Student: What surface does the binder cover? The target is a phosphohistidine phosphatase from Nocardioidaceae.

Target sequence: MSPTRDLVLLRHGKSDWSTGTTDRERPIGGRGRRQAAEAGAWLAAHGPRLDLALVSPAVRASTTWDLAAAHLAAPPPPVPHERVYTFDAGHLAALVADLADEHHAVVVVGHDPGLTDLASTLAGTDVEMPTSALAWLSWEGGWDDVHVHARFGSATLRAAGRPPGAPDLRA

Starting binder: QLKKGPLLKFEVEIDGHTLTVYVRQDGDKLQVWVQFPDGLTSGQVPVDRQLTDAEQKAIARAKAAEWLKEIQ

This is the structural model for those sequences.
Amino acid sequence: MSPTRDLVLLRHGKSDWSTGTTDRERPIGGRGRRQAAEAGAWLAAHGPRLDLALVSPAVRASTTWDLAAAHLAAPPPPVPHERVYTFDAGHLAALVADLADEHHAVVVVGHDPGLTDLASTLAGTDVEMPTSALAWLSWEGGWDDVHVHARFGSATLRAAGRPPGAPDLRA
Amino acid sequence: QLKKGPLLKFEVEIDGHTLTVYVRQDGDKLQVWVQFPDGLTSGQVPVDRQLTDAEQKAIARAKAAEWLKEIQ
């Protein structure tokens, strides 16, 4: 029996484009904070039961997860992970391929354009991921099958978008 | 009406650094992302016409050079 793998990609909330801080320290703004909480509420109502959260060390990503996680009944603690601090979908796919088999439902909180590219290649169709958007992809098998699914666009896209406007989803 | 184009990815050499640069026109904005060895920087540039791939890359290269100076 092949286990189901659930991968949730969560783009950090909208930040201020002005300067004065390092990239790692750039915060999200009020809209970004509100939308991160809305993504968390959506995940609580409709999403998979997450057992691992890999979070970019950028403040905008860690804040996004903290706000979303507040809505979850049993949120996994965030694991800051330098490999999530990247614009590259290939780096993210390699990270996903390395996930331990004990994990079944993992959220990665990171950055565009890498998140959108990974979601689109896994789904085999263009996925729109504005700030605070999520994409939920699933497949049967191992985490290292992410490479097969990215090559063939064969993962199941269960949801994509920015709540509350996310597409209708089946449990 | 200005359109959203495809994401372009290329590498540049500036002052001995190899940087990965991403650029995409989205309507009246040119989105630029630069991955430095030790950080990520992104921004956008207003545009008033549909840019060619070469024009997008040239602007993105110039932004990468500007941002590299700011972190040095």
């Amino acid at each position: 029996m092949s286990p189901t793998r659930d991968l949730v990609l969560l783009r950090h909330g909208k930040s201020d484009w002005s300067t004065g801080t390092t990239d790692r320290e750039r915060p999200i703004g009020g809209r970004g904070r509100r939308q991160a909480a809305e993504a968390g509420a959506w995940l609580a109502a409709h999403g998979p039961r997450l057992d691992l959260a890999l979070v970019s060390p950028a403040v905008r990503a860690s804040t996004t997860w903290d706000l979303a996680a507040a809505h979850l009944a049993a949120p996994p603690p965030p694991v800051p992970h330098e490999r999530v601090y990247t614009f590259d979908a290939g780096h993210l796919a390699a990270l996903v391929a390395d996930l331990a088999d004990e994990h079944h439902a993992v959220v990665v909180v990171g950055h565009d354009p890498g998140l959108t590219d990974l979601a689109s290649t896994l789904a085999g169709t263009d996925v729109e991921m504005p700030t605070s958007a999520l994409a939920w992809l699933s497949w049967e098998g191992g985490w290292d099958d992410v490479h097969v699914h990215a090559r063939f666009g064969s993962a199941t896209l269960r949801a994509a978008g920015r709540p509350p406007g996310a597409p209708d989803l089946r449990a | 009406q200005l359109k959203k184009g495809p994401l372009l990815k290329f590498e540049v050499e500036i002052d001995g650094h190899t940087l990965t640069v991403y650029v995409r026109q989205d309507g009246d904005k040119l989105q630029v992302w630069v991955q430095f060895p030790d950080g990520l920087t992104s921004g956008q540039v207003p545009v008033d016409r549909q840019l060619t791939d070469a024009e997008q890359k040239a602007i993105a290269r110039a932004k990468a050079a500007e941002w590299l100076k700011e972190i040095q």

Tutor: It covers a patch of loops and neighboring helix, including the target's Y85, T86, F87, H111 and P113, with the acidic D88 and E128 nearby. The binder meets it with β-strands and an N-terminal loop. All structures and outcomes here are computed, not measured: each change in binding is a model's judgment of that variant's interface.

Student: What does the first round's mutation, W33E, do?

Tutor: It comes out far behind the starting design in the prediction. Binder W33, on strand 3, lies against the target's F87 and P113, and with glutamate the model finds no reliable placement. An aromatic ring and a proline suit a broad nonpolar partner, so a smaller, charged side chain is probably a poor match.

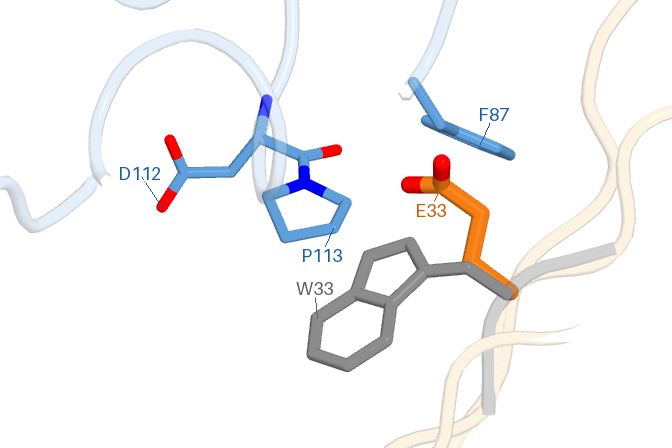
W33E is overlaid on the earlier pose near target F87, D112 and P113, with the old side chain gray, the new one orange and target residues blue. Each close-up shows one of several predicted models, with close polar atoms joined by dashes; only those that persist from model to model count as bonds in the text.

Student: What about L7A together with Q35E?

Tutor: The pair outperforms the start in silico and becomes the reference, the design that later mutations build on. In the binder's N-terminal loop, A7 keeps leucine's contact with target P113 and adds a backbone hydrogen bond to target D117. On strand 3, E35 retains glutamine's hydrogen bonds to target T86 and the F87 backbone, and now also rests against F87 and bonds to the D88 backbone. Binder L40 gains a backbone hydrogen bond to target Y85. Glutamate is a good acceptor for backbone NH groups, but the mutations arrive together, so neither can take the credit.

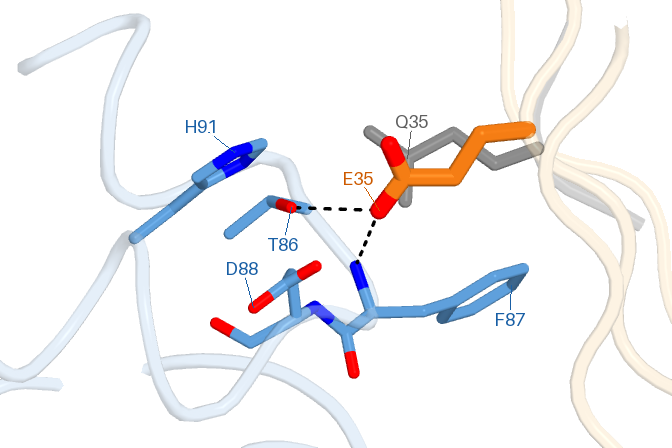
Q35E is shown with target T86, F87, D88 and H91.

Student: And if that glutamate changes, in E35L?

Tutor: That is expected to hurt badly, and no convincing complex emerges. Leucine's side chain cannot make the hydrogen bonds that binder E35 forms with the target's T86–D88 loop. I infer that nonpolar contact alone is insufficient there.

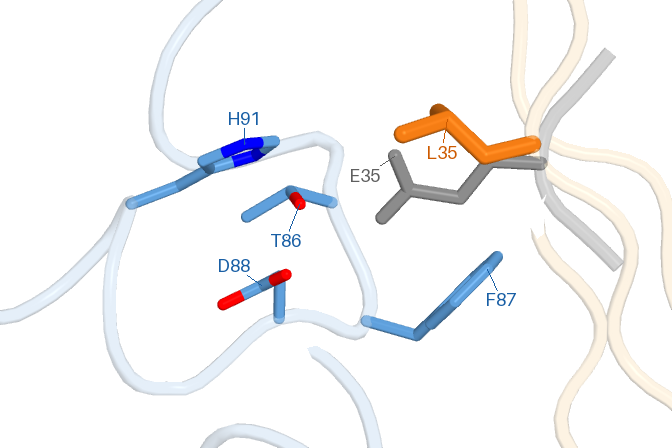
E35L is shown with target T86, F87, D88 and H91.

Student: How does S42R fare?

Tutor: It underperforms the reference in silico. Binder S42, on strand 4, only grazes the target's W17 and F87. Arginine reaches far enough to lie against W17, but brings its positive charge close to target R11. That repulsion may outweigh both the added packing and a new contact between binder K3 and target D126.

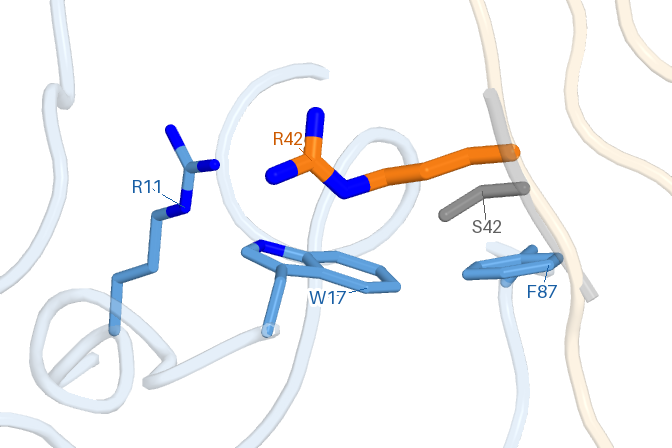
S42R is shown with target R11, W17 and F87.

Student: What happens with W33L?

Tutor: The prediction puts it far behind, without a dependable pose. In the reference, binder W33 contacts target F87, D112 and P113 and hydrogen-bonds to the D112 backbone. Leucine is hydrophobic too, but lacks the broad ring and its NH donor. Taken with W33E, this suggests that size and shape matter here as well as hydrophobicity.

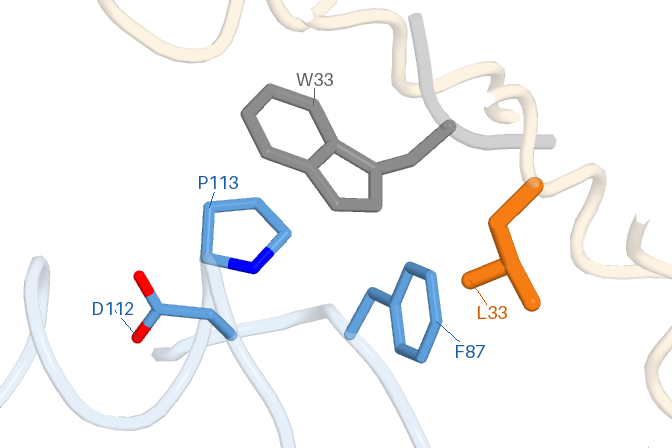
W33L is shown with target F87, D112 and P113.

Student: What does K4L do in the N-terminal loop?

Tutor: It is expected to hurt a great deal. Binder K4, which pairs with target E128 in the starting design, merely brushes target D126 in the reference, yet with leucine the model cannot settle on a pose. So light a contact doesn't explain the loss, though a positive charge may matter beside this acidic stretch.

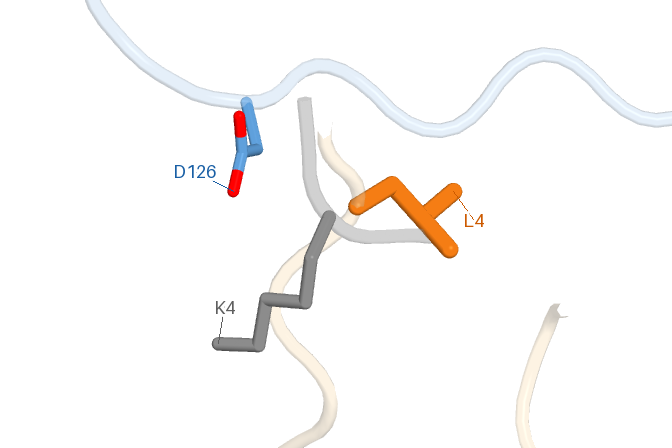
K4L is shown with target D126.

Student: And K4R, at the same position?

Tutor: Arginine comes out ahead in the prediction and is carried forward. Where lysine hardly meets the target, binder R4 forms a salt bridge with target E128 and hydrogen-bonds to S120 and the V127 backbone. It also lies against target D126 and bonds to it through its own backbone. Arginine keeps the charge and spreads its hydrogen-bond donors over a wide, flat tip, which plausibly lets it engage several partners at once.

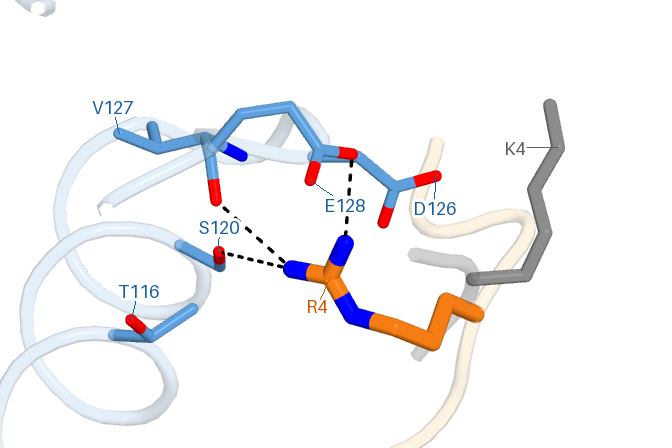
K4R is shown with target T116, S120, D126, V127 and E128.

Student: What about combining Y22R and E35F?

Tutor: Together they underperform heavily in silico, leaving the binder's placement uncertain. Binder Y22, on strand 2, sits against target F87, D88 and P113 and hydrogen-bonds to D88, while binder E35 bonds to target T86 and the F87 backbone. Arginine removes an aromatic surface, and phenylalanine removes hydrogen-bond acceptors. E35L suggests the latter could suffice, so this round cannot tell us what Y22R does alone.

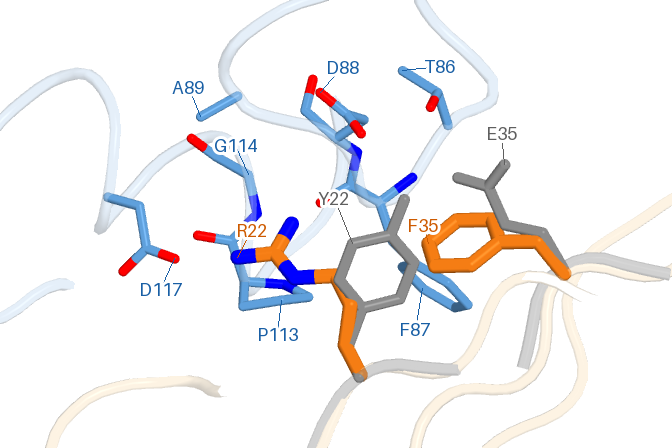
Y22R and E35F are overlaid on the earlier pose near target T86, F87, D88, P113 and D117.

Student: And W33L with S42W?

Tutor: This variant falls far behind in the prediction, again with no trustworthy pose. It removes the binder's ring from target F87, D112 and P113, and puts a tryptophan on strand 4, where serine lightly touches target W17 and F87. W33L is already very damaging alone, so we learn only that S42W does not rescue it.

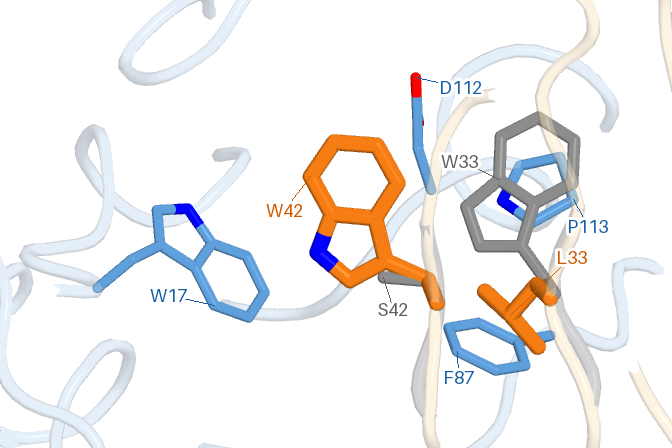
S42W and W33L are overlaid on the earlier pose near target W17, F87, D112 and P113.

Student: How does R4Y compare with the reference?

Tutor: It is expected to hurt. Arginine's links to target S120 and D126–E128 disappear, and tyrosine lies instead against target A89, G90, A93, L118, T121 and A150. Binder L2 loses contact with target S120, while binder R24 gains a salt bridge to target D112. The ring finds a largely nonpolar resting place, but that apparently does not repay the lost polar network.

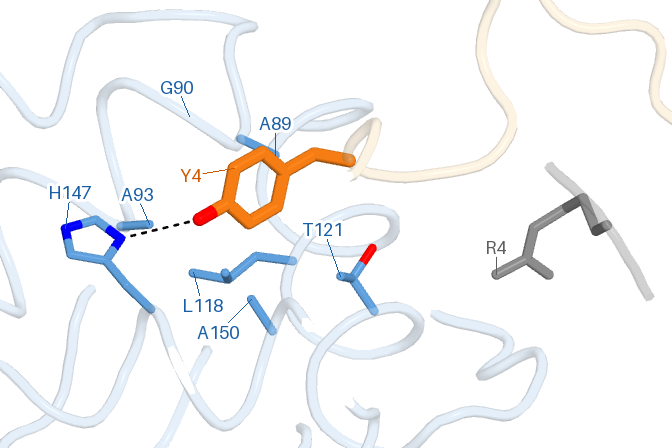
R4Y is shown with the old binder laid onto the new pose, near target A89, G90, A93, L118, T121 and A150.

Student: What does G39S do?

Tutor: It outperforms the reference by a wide margin in silico and takes its place. Binder G39, on strand 4, only skims target Y85, whereas serine rests against target D23. Binder D38 gains a backbone hydrogen bond to target Y85, and binder E35 packs against target T86. There are losses too: binder Y22 leaves target P113, and binder W33 gives up its packing and hydrogen bond with target D112. Serine is less flexible than glycine and may steady this end of the strand, though the contacts alone don't explain so large a gain.

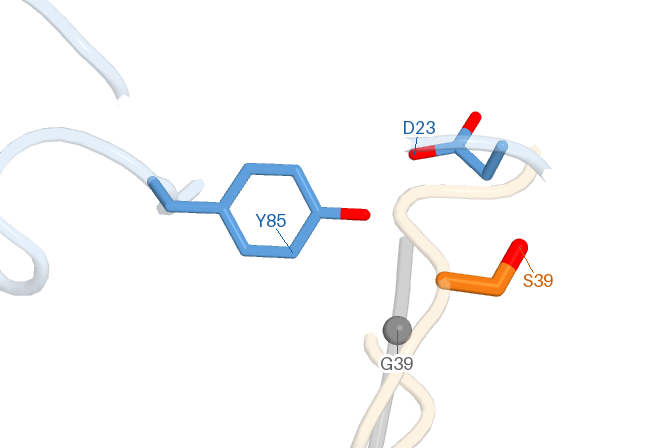
G39S is shown with target D23 and Y85.

Student: What about R24F in the binder?

Tutor: In the prediction it comes out far behind, with no credible docking. Binder R24, on strand 2, forms a salt bridge with target D117. Phenylalanine cannot do that, and would put a nonpolar ring near a carboxylate, which is the likely problem.

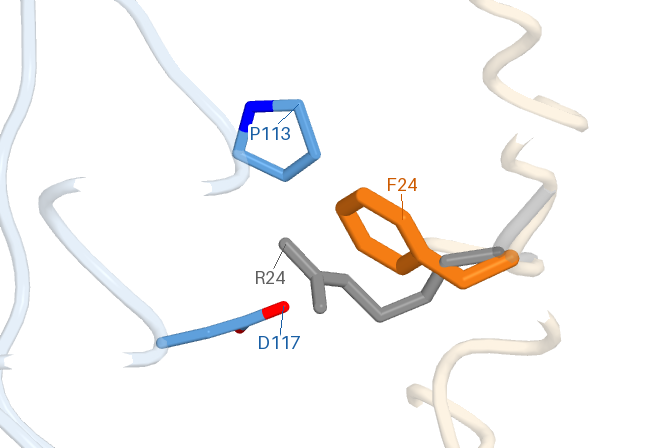
Binder R24F is overlaid on the earlier pose near target P113 and D117.

Student: How does E35L fare now that R4 and S39 are present?

Tutor: It is still expected to hurt severely, and the pose is again unresolved. Leucine gives up binder E35's hydrogen bonds to target T86 and the F87 backbone. Seeing this in both backgrounds strengthens the inference that the position needs a polar side chain.

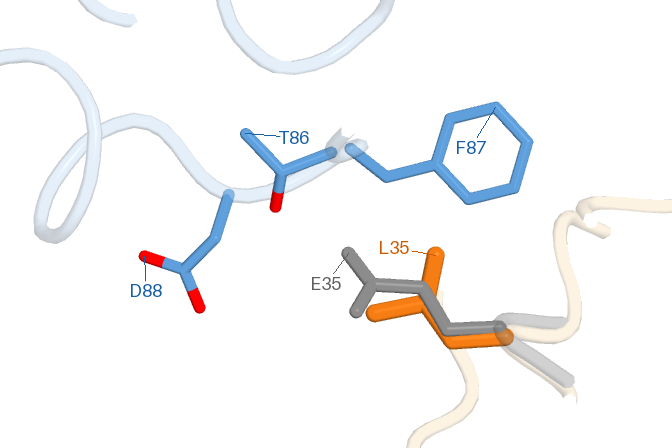
E35L is overlaid on the earlier pose near target T86, F87 and D88.

Student: And L40Y?

Tutor: Tyrosine underperforms sharply in silico. Binder L40, on strand 4, nestles against target Y85, T86, F87 and H111, with backbone hydrogen bonds to D23 and Y85. Y40 keeps only contact with Y85 and F87 and a hydrogen bond to the Y85 backbone, and the binder shifts. Binder Q1 and L2 lose contacts with target S120, G124 and T125, while binder R4 gains a salt bridge to target D112 but comes near the like-charged R11. The longer, rigid ring probably doesn't fit where leucine does.

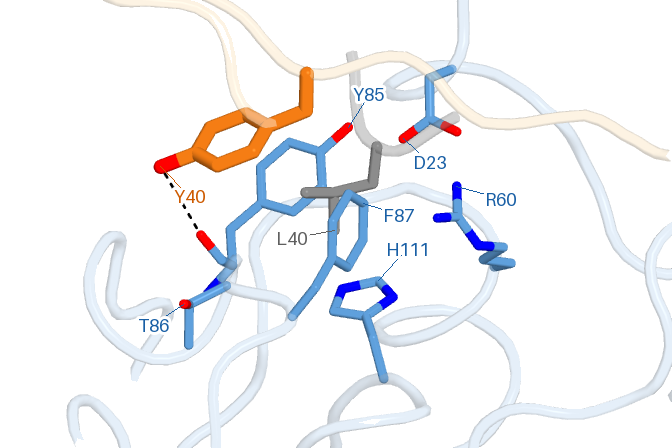
L40Y is shown with target D23, R60, Y85, T86, F87 and H111.

Student: What happens with R4I?

Tutor: It lands far behind in the prediction. Isoleucine makes no lasting target contact, so arginine's network with target S120 and D126–E128 is gone. Binder Q1 and L2 also lose contacts with target S120, G124 and T125. Gains elsewhere, including a salt bridge from binder R24 to target D112, don't compensate. R4 seems to anchor the whole N-terminal loop.

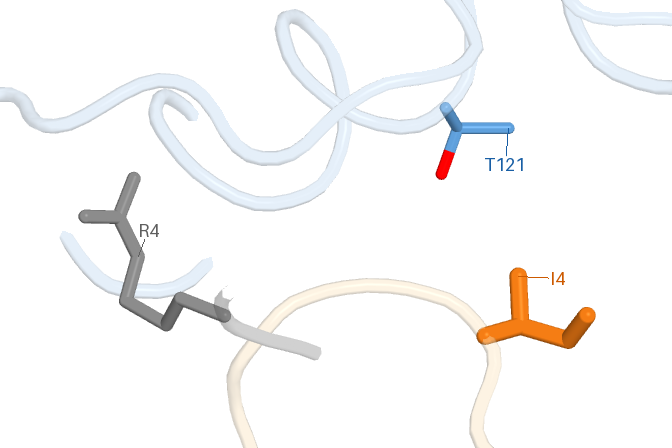
R4I is shown with the old binder laid onto the new pose, near target T121.

Student: Which design is best overall?

Tutor: The one carrying K4R, L7A, Q35E and G39S. It comes out far ahead of the start in the prediction, with a confidently modelled interface.

Final binder: QLKRGPALKFEVEIDGHTLTVYVRQDGDKLQVWVEFPDSLTSGQVPVDRQLTDAEQKAIARAKAAEWLKEIQ

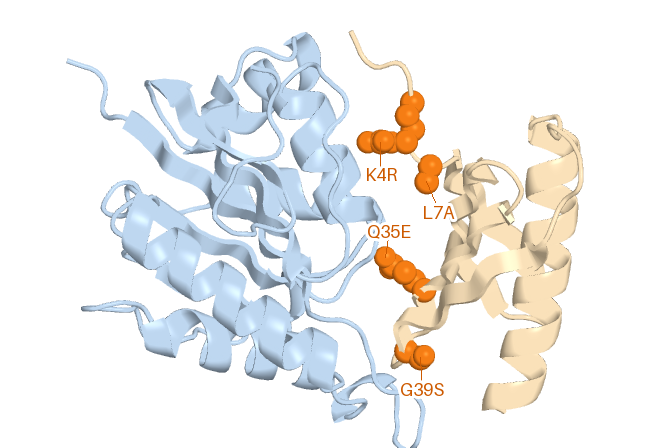
The final complex shows the target in pale blue and the binder in pale orange, with side chains that differ from the start as orange spheres.

Student: So what does this target want from a binder?

Tutor: The predictions favor a nonpolar center with well-placed polar groups around it. Binder W33 lays a broad ring on target F87 and P113, and binder L40 fits against target Y85–F87 and H111. Binder position 35 wants a hydrogen-bonding side chain for the target's T86 loop, and position 39 does much better with serine than glycine.

The acidic residues favor positive partners: binder R4 for target E128, and binder R24 for target D117. Binder K9 and Y22 engage target D88, and binder A7 meets target P113 and D117, although none of those positions is tested alone.

The predictions argue against shrinking binder W33, enlarging binder L40 to tyrosine, putting hydrophobic side chains at binder positions 4, 24 or 35, and bringing a positive charge close to target R11.